# Side-chain replacements in a nanobody against a SAM domain-containing protein

Target, a SAM domain-containing protein from Gnathostomata: GTQSKETLRQNLLLWSVADVATYISAAGFPEQAVAFRTQEIDGKSLLLMQRSDVLTGLSIRLGPALKIYERHVKMLQRTHFLDEEDDL

Starting nanobody, numbered sequentially along the chain: QVQLVETGGGLVQPGGSLKLSCAASGSIDILNLMGWYRQAPGKQRELVATMLAPVVIKSEDSVKGRFTISRDNAKNTVYLQMNSLKPEDTAVYYCNADHILDSKLNYWGQGTQVTVSS

Co-folded model of the target and the binder:
């Protein structure tokens, strides 16, 4: 519901490096989560990443990088920056 | 189409525990924002706990530390473990599943009554 979405928006800004890595690992990418931790990607950093940061900036294999970007990074960014009723 | 069915409500003594279950039918892979809400008589429905599966995004209200949301992906089931129950927790509890971006993909269960009383 609406309260859950607003809670997520607020919490994304507060996600630690560990929270981001936990999310990526539990999403099915435990090996790649190490790269996110190593590069110290917290919630604020995750919301600012560009596609190239994920595909080339983390030294992870292209296949998983594409999936992580399209399924998770892009989605979380859209949730934070976009009105939920506009596009998707 | 997704259907959500809550179970596990009932009458319990103060200080007791209950575990609510929300079983989903149909594909919920794209409904990754899950939550438990409650509505007491004469009050507005309020968020109790939520998660962006599999990460828990806890509410900061009076249930913090007593209630825990969890999910069993294999069973398409979301749980709310409720401990140290108080009369103030008496309410109808609803499960909600959302698509995080598409507001049209938002589903609610029918609710399950939780009553905390002597």
């Amino acid at each position: 519901g609406t309260q859950s979405k607003e809670t997520l928006r607020q919490n994304l800004l507060l996600w630690s490096v560990a929270d981001v890595a936990t999310y990526i690992s539990a999403a099915g990418f435990p090996e790649q989560a190490v790269a996110f931790r190593t590069q110290e990607i917290d919630g604020k950093s995750l919301l600012l990443m560009q596609r190239s940061d994920v595909l080339t900036g983390l030294s992870i294999r292209l296949g998983p990088a594409l999936k992580i970007y399209e399924r998770h990074v892009k989605m979380l960014q859209r949730t934070h920056f976009l009105d939920e009723e506009d596009d998707l | 189409q997704v259907q959500l069915v809550e179970t596990g409500g009932g009458l319990v003594q103060p200080g007791g525990s209950l575990k609510l279950s929300c079983a989903a039918s149909g594909s919920i892979d794209i409904l990754n924002l899950m939550g438990w809400y409650r509505q007491a008589p004469g009050k507005q429905r309020e968020l109790v706990a939520t998660m962006l599966a599999p990460v828990v995004i806890k509410s900061e209200d009076s249930v913090k530390g007593r209630f825990t949301i969890s999910r069993d992906n294999a069973k398409n089931t979301v749980y709310l473990q409720m401990n140290s129950l108080k009369p103030e927790d008496t309410a109808v509890y609803y499960c909600n599943a959302d698509h995080i971006l598409d507001s049209k993909l938002n589903y609610w269960g029918q609710g399950t009554q939780v009553t905390v009383s002597s």

All structures and binding effects here are computed estimates, untested by experiment.

## L33Y

Problem: Assess whether L33Y is likely to gain or lose predicted affinity.

Solution: It is likely to lose a great deal. In CDR1, L33 rests against target S4 and K5. The tyrosine candidate finds no reliable pose, perhaps because the ring does not fit.

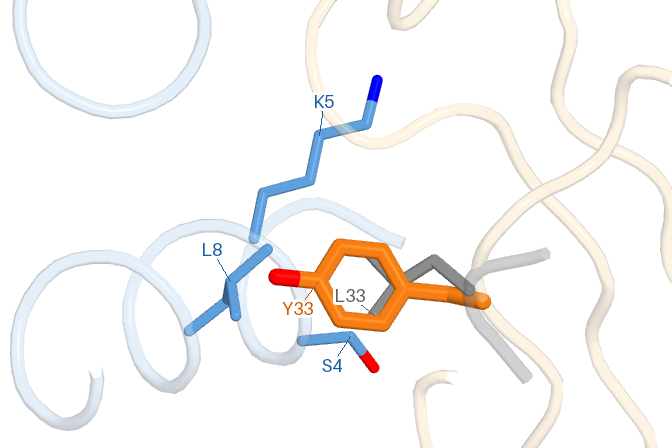
L33Y near target S4, K5 and L8, with the old side chain gray, the new one orange and target residues blue. Throughout, dashed lines are the polar contacts of just the one model drawn; only those that persist from model to model count as bonds in the text.

## D98G

Problem: With D98G, does the modeled binder become less sticky?

Solution: Yes, much less sticky in the prediction. CDR3's D98 hydrogen-bonds to the target's G1 backbone and touches K5. No dependable pose emerges with glycine, whose flexibility may loosen the loop.

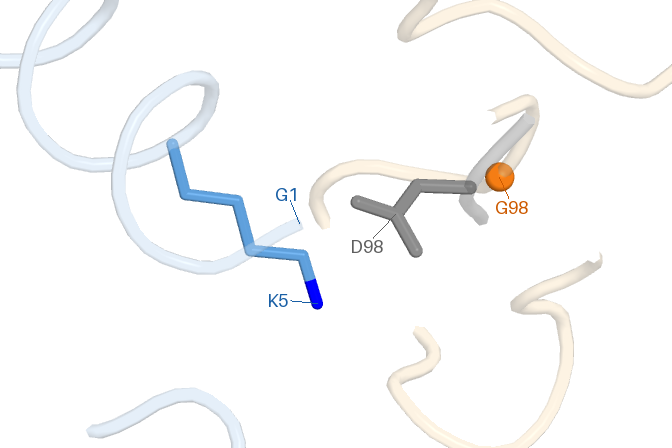
D98G beside target G1 and K5.

## L31N

Problem: Does L31N retain less predicted affinity than the running best?

Solution: No, it is predicted to hold more. CDR1's L31 makes no consistent contact, whereas asparagine hydrogen-bonds to target Y23 and the R71 backbone. Its amide seems to satisfy polar groups that leucine cannot. Binder H99 also gains contact with target M75, and L31N is carried forward.

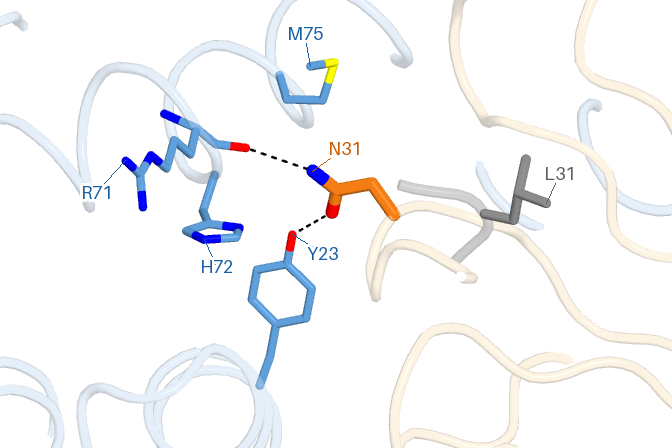
L31N with target Y23, R71, H72 and M75.

## I30S/A53D

Problem: Is I30S/A53D expected to gain or lose affinity?

Solution: A large loss is likely. CDR1's I30 covers target Y23, A26 and A27, while CDR2's A53 grazes Y23 and A26. The candidate cannot be placed confidently. Polar groups may suit this largely nonpolar patch poorly, but either replacement could be responsible.

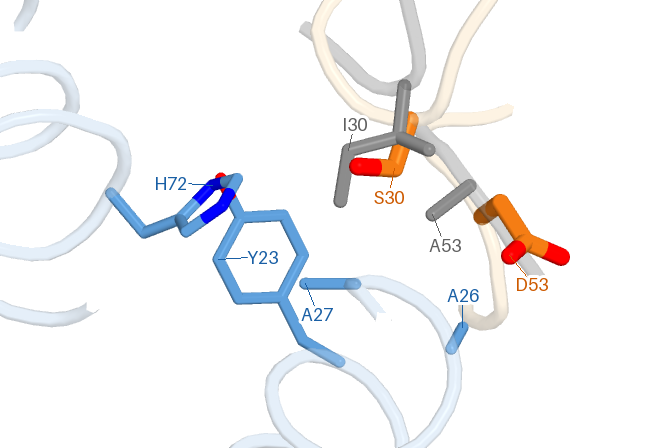
I30S/A53D near target Y23, A26 and A27.

## P54F

Problem: Would you expect P54F to make the binder less sticky?

Solution: No, it is predicted to become stickier. In CDR2, proline touches target T22 and A26, and phenylalanine only A26. Binder L47 also loses its contacts with target Q3, and binder T50 with target S4, so the contacts do not explain the gain. P54F joins the running best.

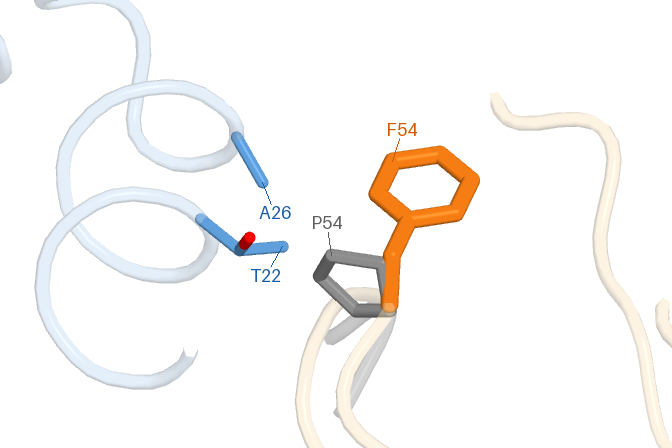
P54F beside target T22 and A26.

## A53V

Problem: Is A53V predicted to retain less affinity than the running best?

Solution: Yes, far less in the model. A53 lies against target Y23, and valine reaches A26 too. Binder I30 gains contacts with target Y23 and H72, but binder I57 leaves target W15. The branched side chain may wedge CDR2 out of place.

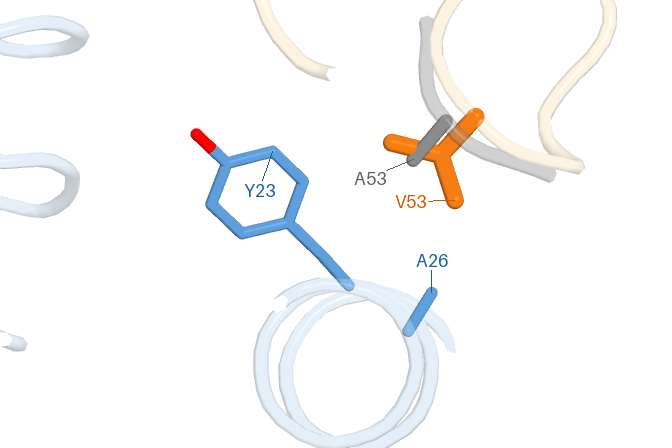
A53V beside target Y23 and A26.

## I100K

Problem: Assess the likely effect of I100K on computed affinity.

Solution: Affinity is predicted to drop sharply. CDR3's I100 nestles against target L8 and M75, and lysine leaves the complex without a convincing pose. A positive charge probably fits badly on this greasy surface, near target K5.

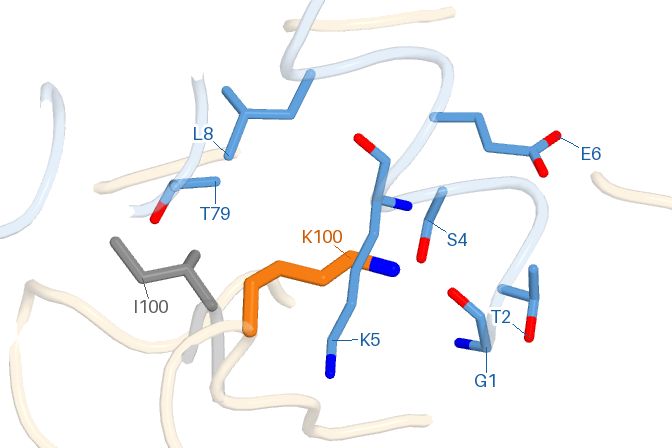
I100K among target K5, L8 and T79.

## L33F

Problem: Can you tell whether L33F makes the modeled binder less sticky?

Solution: It does, by a wide predicted margin. Leucine and phenylalanine both touch target S4, K5 and L8, so the contacts leave the loss unexplained. Together with tyrosine, this suggests that a rigid ring is the wrong shape here.

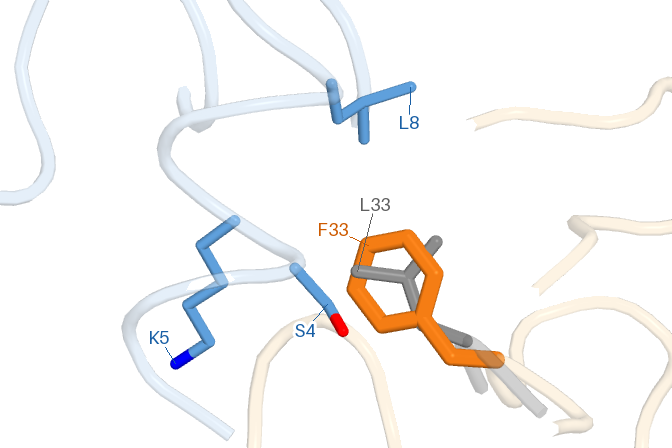
L33F with target S4, K5 and L8.

## L52M/L101Q

Problem: Does L52M/L101Q keep less predicted affinity than the running best?

Solution: Yes, it is predicted to keep less. In CDR2, methionine preserves leucine's contacts with target L8, W15 and Y23. CDR3's L101 leans on target M75, R78 and T79. Glutamine still touches M75 and hydrogen-bonds to its backbone and to T79, but loses R78. Those bonds may not repay the lost nonpolar packing, though methionine could also contribute.

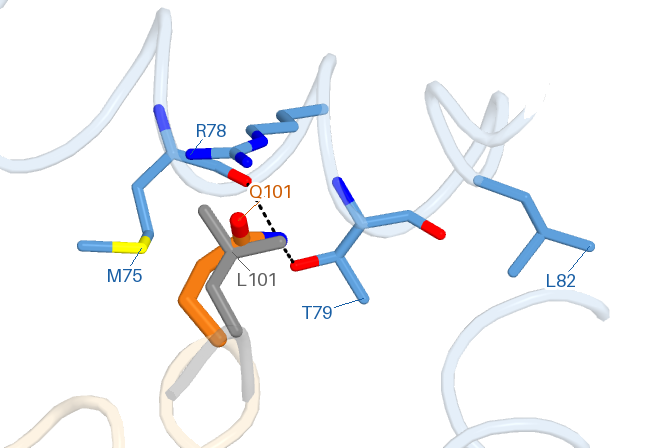
L101Q near target M75, R78 and T79.

## N31P/L101G

Problem: Judge whether N31P/L101G is likely to gain or lose modeled affinity.

Solution: It likely loses heavily. P31 still touches target M75 but forfeits asparagine's hydrogen bonds to Y23 and R71. G101 only brushes target M75, giving up R78 and T79. Either loss could account for the decline.

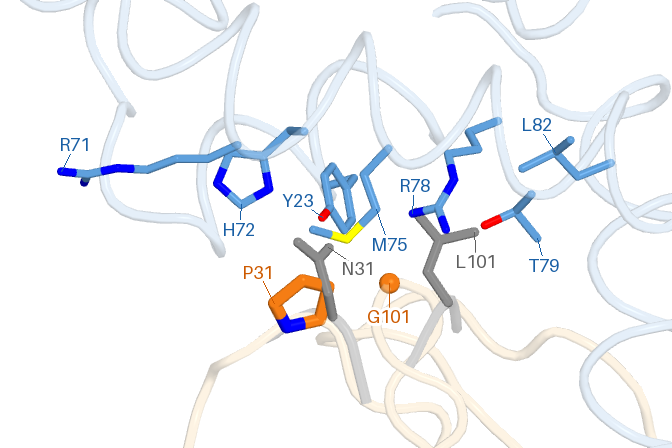
N31P/L101G with target Y23, R71, M75, R78 and T79.

## D98S

Problem: With D98S, should we expect a less sticky binder?

Solution: No, it is predicted to be about equally sticky. In the running best, D98 hydrogen-bonds to the target's G1 backbone and forms a salt bridge with K5. Serine scarcely reaches either, so the charge appears dispensable. D98 stays.

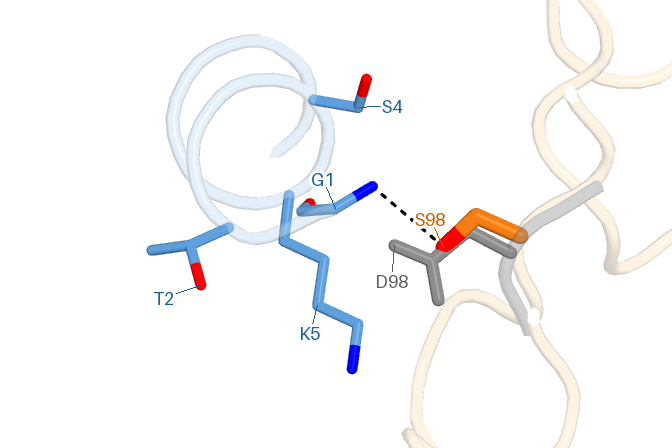
D98S near target G1 and K5.

## N96Q

Problem: Does N96Q retain less modeled affinity than the running best?

Solution: No, the predicted affinity is about the same. At the base of CDR3, both amides only skim target G1, so the extra length seems to offer nothing. N96 stays.

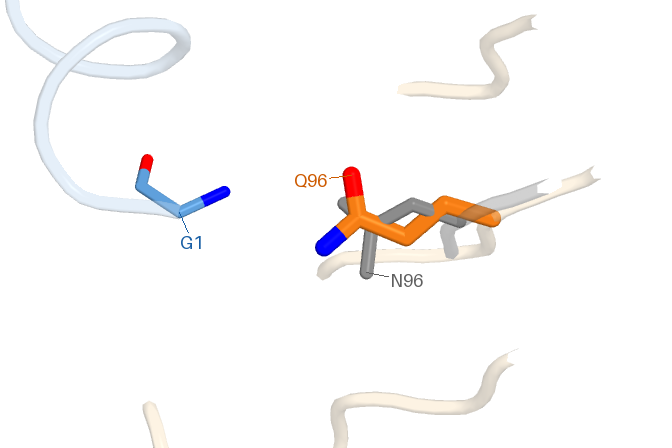
N96Q beside target G1.

## S103T

Problem: Assess whether S103T is likely to gain or lose predicted affinity.

Solution: Likely neither; affinity is expected to hold. Serine and threonine at this CDR3 position hardly meet target K5, which presumably leaves the added methyl little to do. S103 stays.

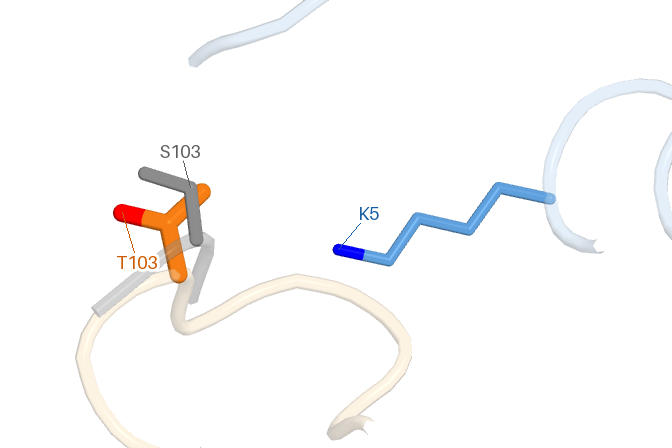
S103T beside target K5.

## K58T/D98T

Problem: Does K58T/D98T make the binder less sticky in the model?

Solution: No, it is predicted to be stickier. In CDR2, T58 touches target T7, as lysine does. T98 keeps the hydrogen bond to the target's G1 backbone and trades the K5 salt bridge for packing against G1 and K5. Binder L47 regains its packing and backbone hydrogen bond with target Q3 and also touches S4, while binder H99 loses its backbone bond to target K5. Neither replacement can be credited alone, and both are carried forward.

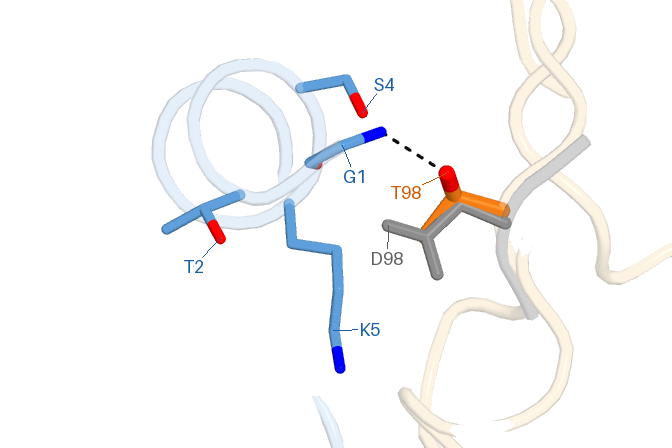
D98T near target G1, S4 and K5.

## L33E/T58K

Problem: Is L33E/T58K expected to retain less affinity than the running best?

Solution: Yes, it is expected to retain far less. L33 contacts target S4, K5 and L8, and T58 contacts target T7, but the candidate yields no trustworthy pose. Earlier designs accommodate K58, so burying glutamate's charge is the likelier cause, though it is not tested alone.

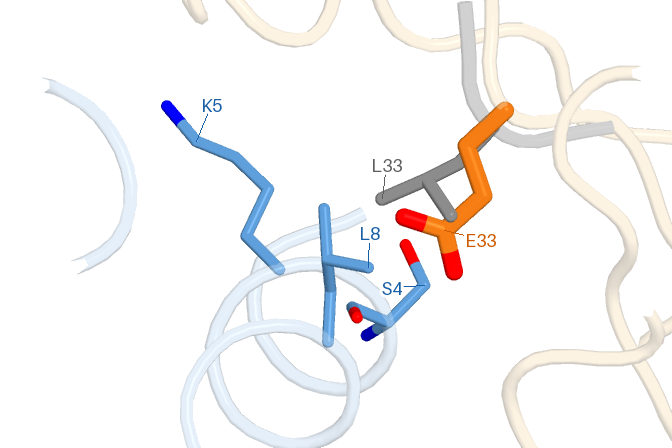
L33E with target S4, K5 and L8.

## L33F

Problem: With T58 and T98 in place, is L33F predicted to gain or lose affinity?

Solution: A large loss is likely. Phenylalanine keeps leucine's contacts with target S4, K5 and L8. Binder F54 gains target T22, but binder L47 loses its hold on target Q3 and S4. Again the ring appears to fit poorly.

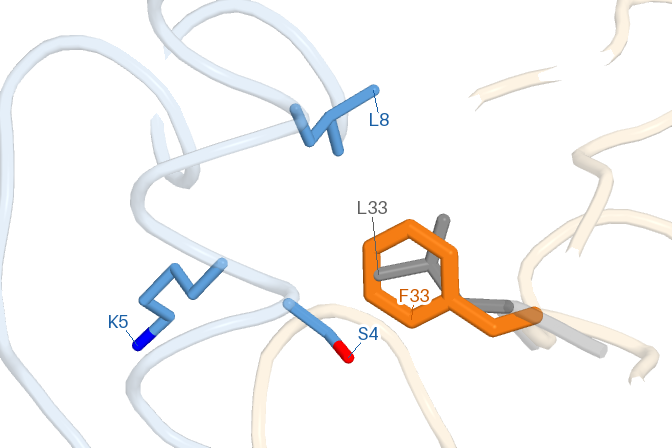
L33F among target S4, K5 and L8.

## What the predictions favor

The best design carries L31N/P54F/K58T/D98T. It is predicted to bind far better than the starting nanobody, with moderate confidence in the modeled interface.

Final sequence: QVQLVETGGGLVQPGGSLKLSCAASGSIDINNLMGWYRQAPGKQRELVATMLAFVVITSEDSVKGRFTISRDNAKNTVYLQMNSLKPEDTAVYYCNATHILDSKLNYWGQGTQVTVSS

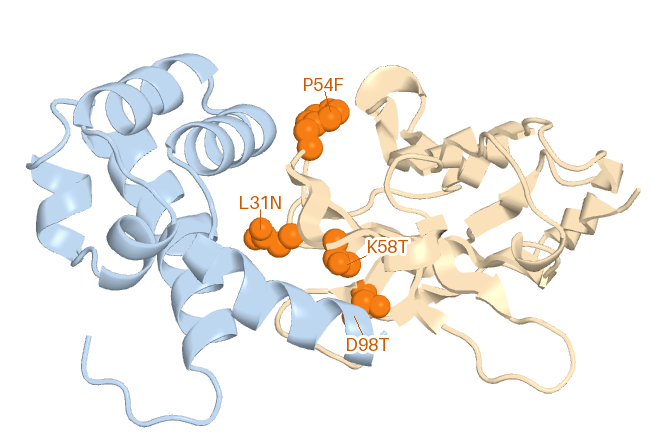
The final complex, with the target pale blue, the binder pale orange and side chains that differ from the start as orange spheres.

The predictions favor a closely fitted nonpolar center. Binder L33, L52, I57 and I100 surround target L8, with L52 and I57 also meeting W15, and I100 meeting M75. Binder I30, A53 and F54 cover the target's Y23, A26 and A27 patch, while binder L101 lies along target M75, R78 and T79. Position 33 does best with leucine, 53 with small alanine, and 54 with phenylalanine over proline.

Neutral polar groups suit the edges. Binder N31 hydrogen-bonds to target Y23 and the R71 backbone. Binder T98 bonds to the target's G1 backbone, without an apparent need for charge, and is favored together with T58. Framework Y37, R45 and L47, never varied here, hold target G1, Q3 and S4. The conservative replacements at binder 96 and 103 matter little.

The models argue against rings at binder 33, extra bulk at 53, glycine at 98 and lysine at 100. Less certainly, since these come only from paired replacements, they discourage acids at 33 and 53, serine at 30, proline at 31, methionine at 52, and glutamine or glycine at 101.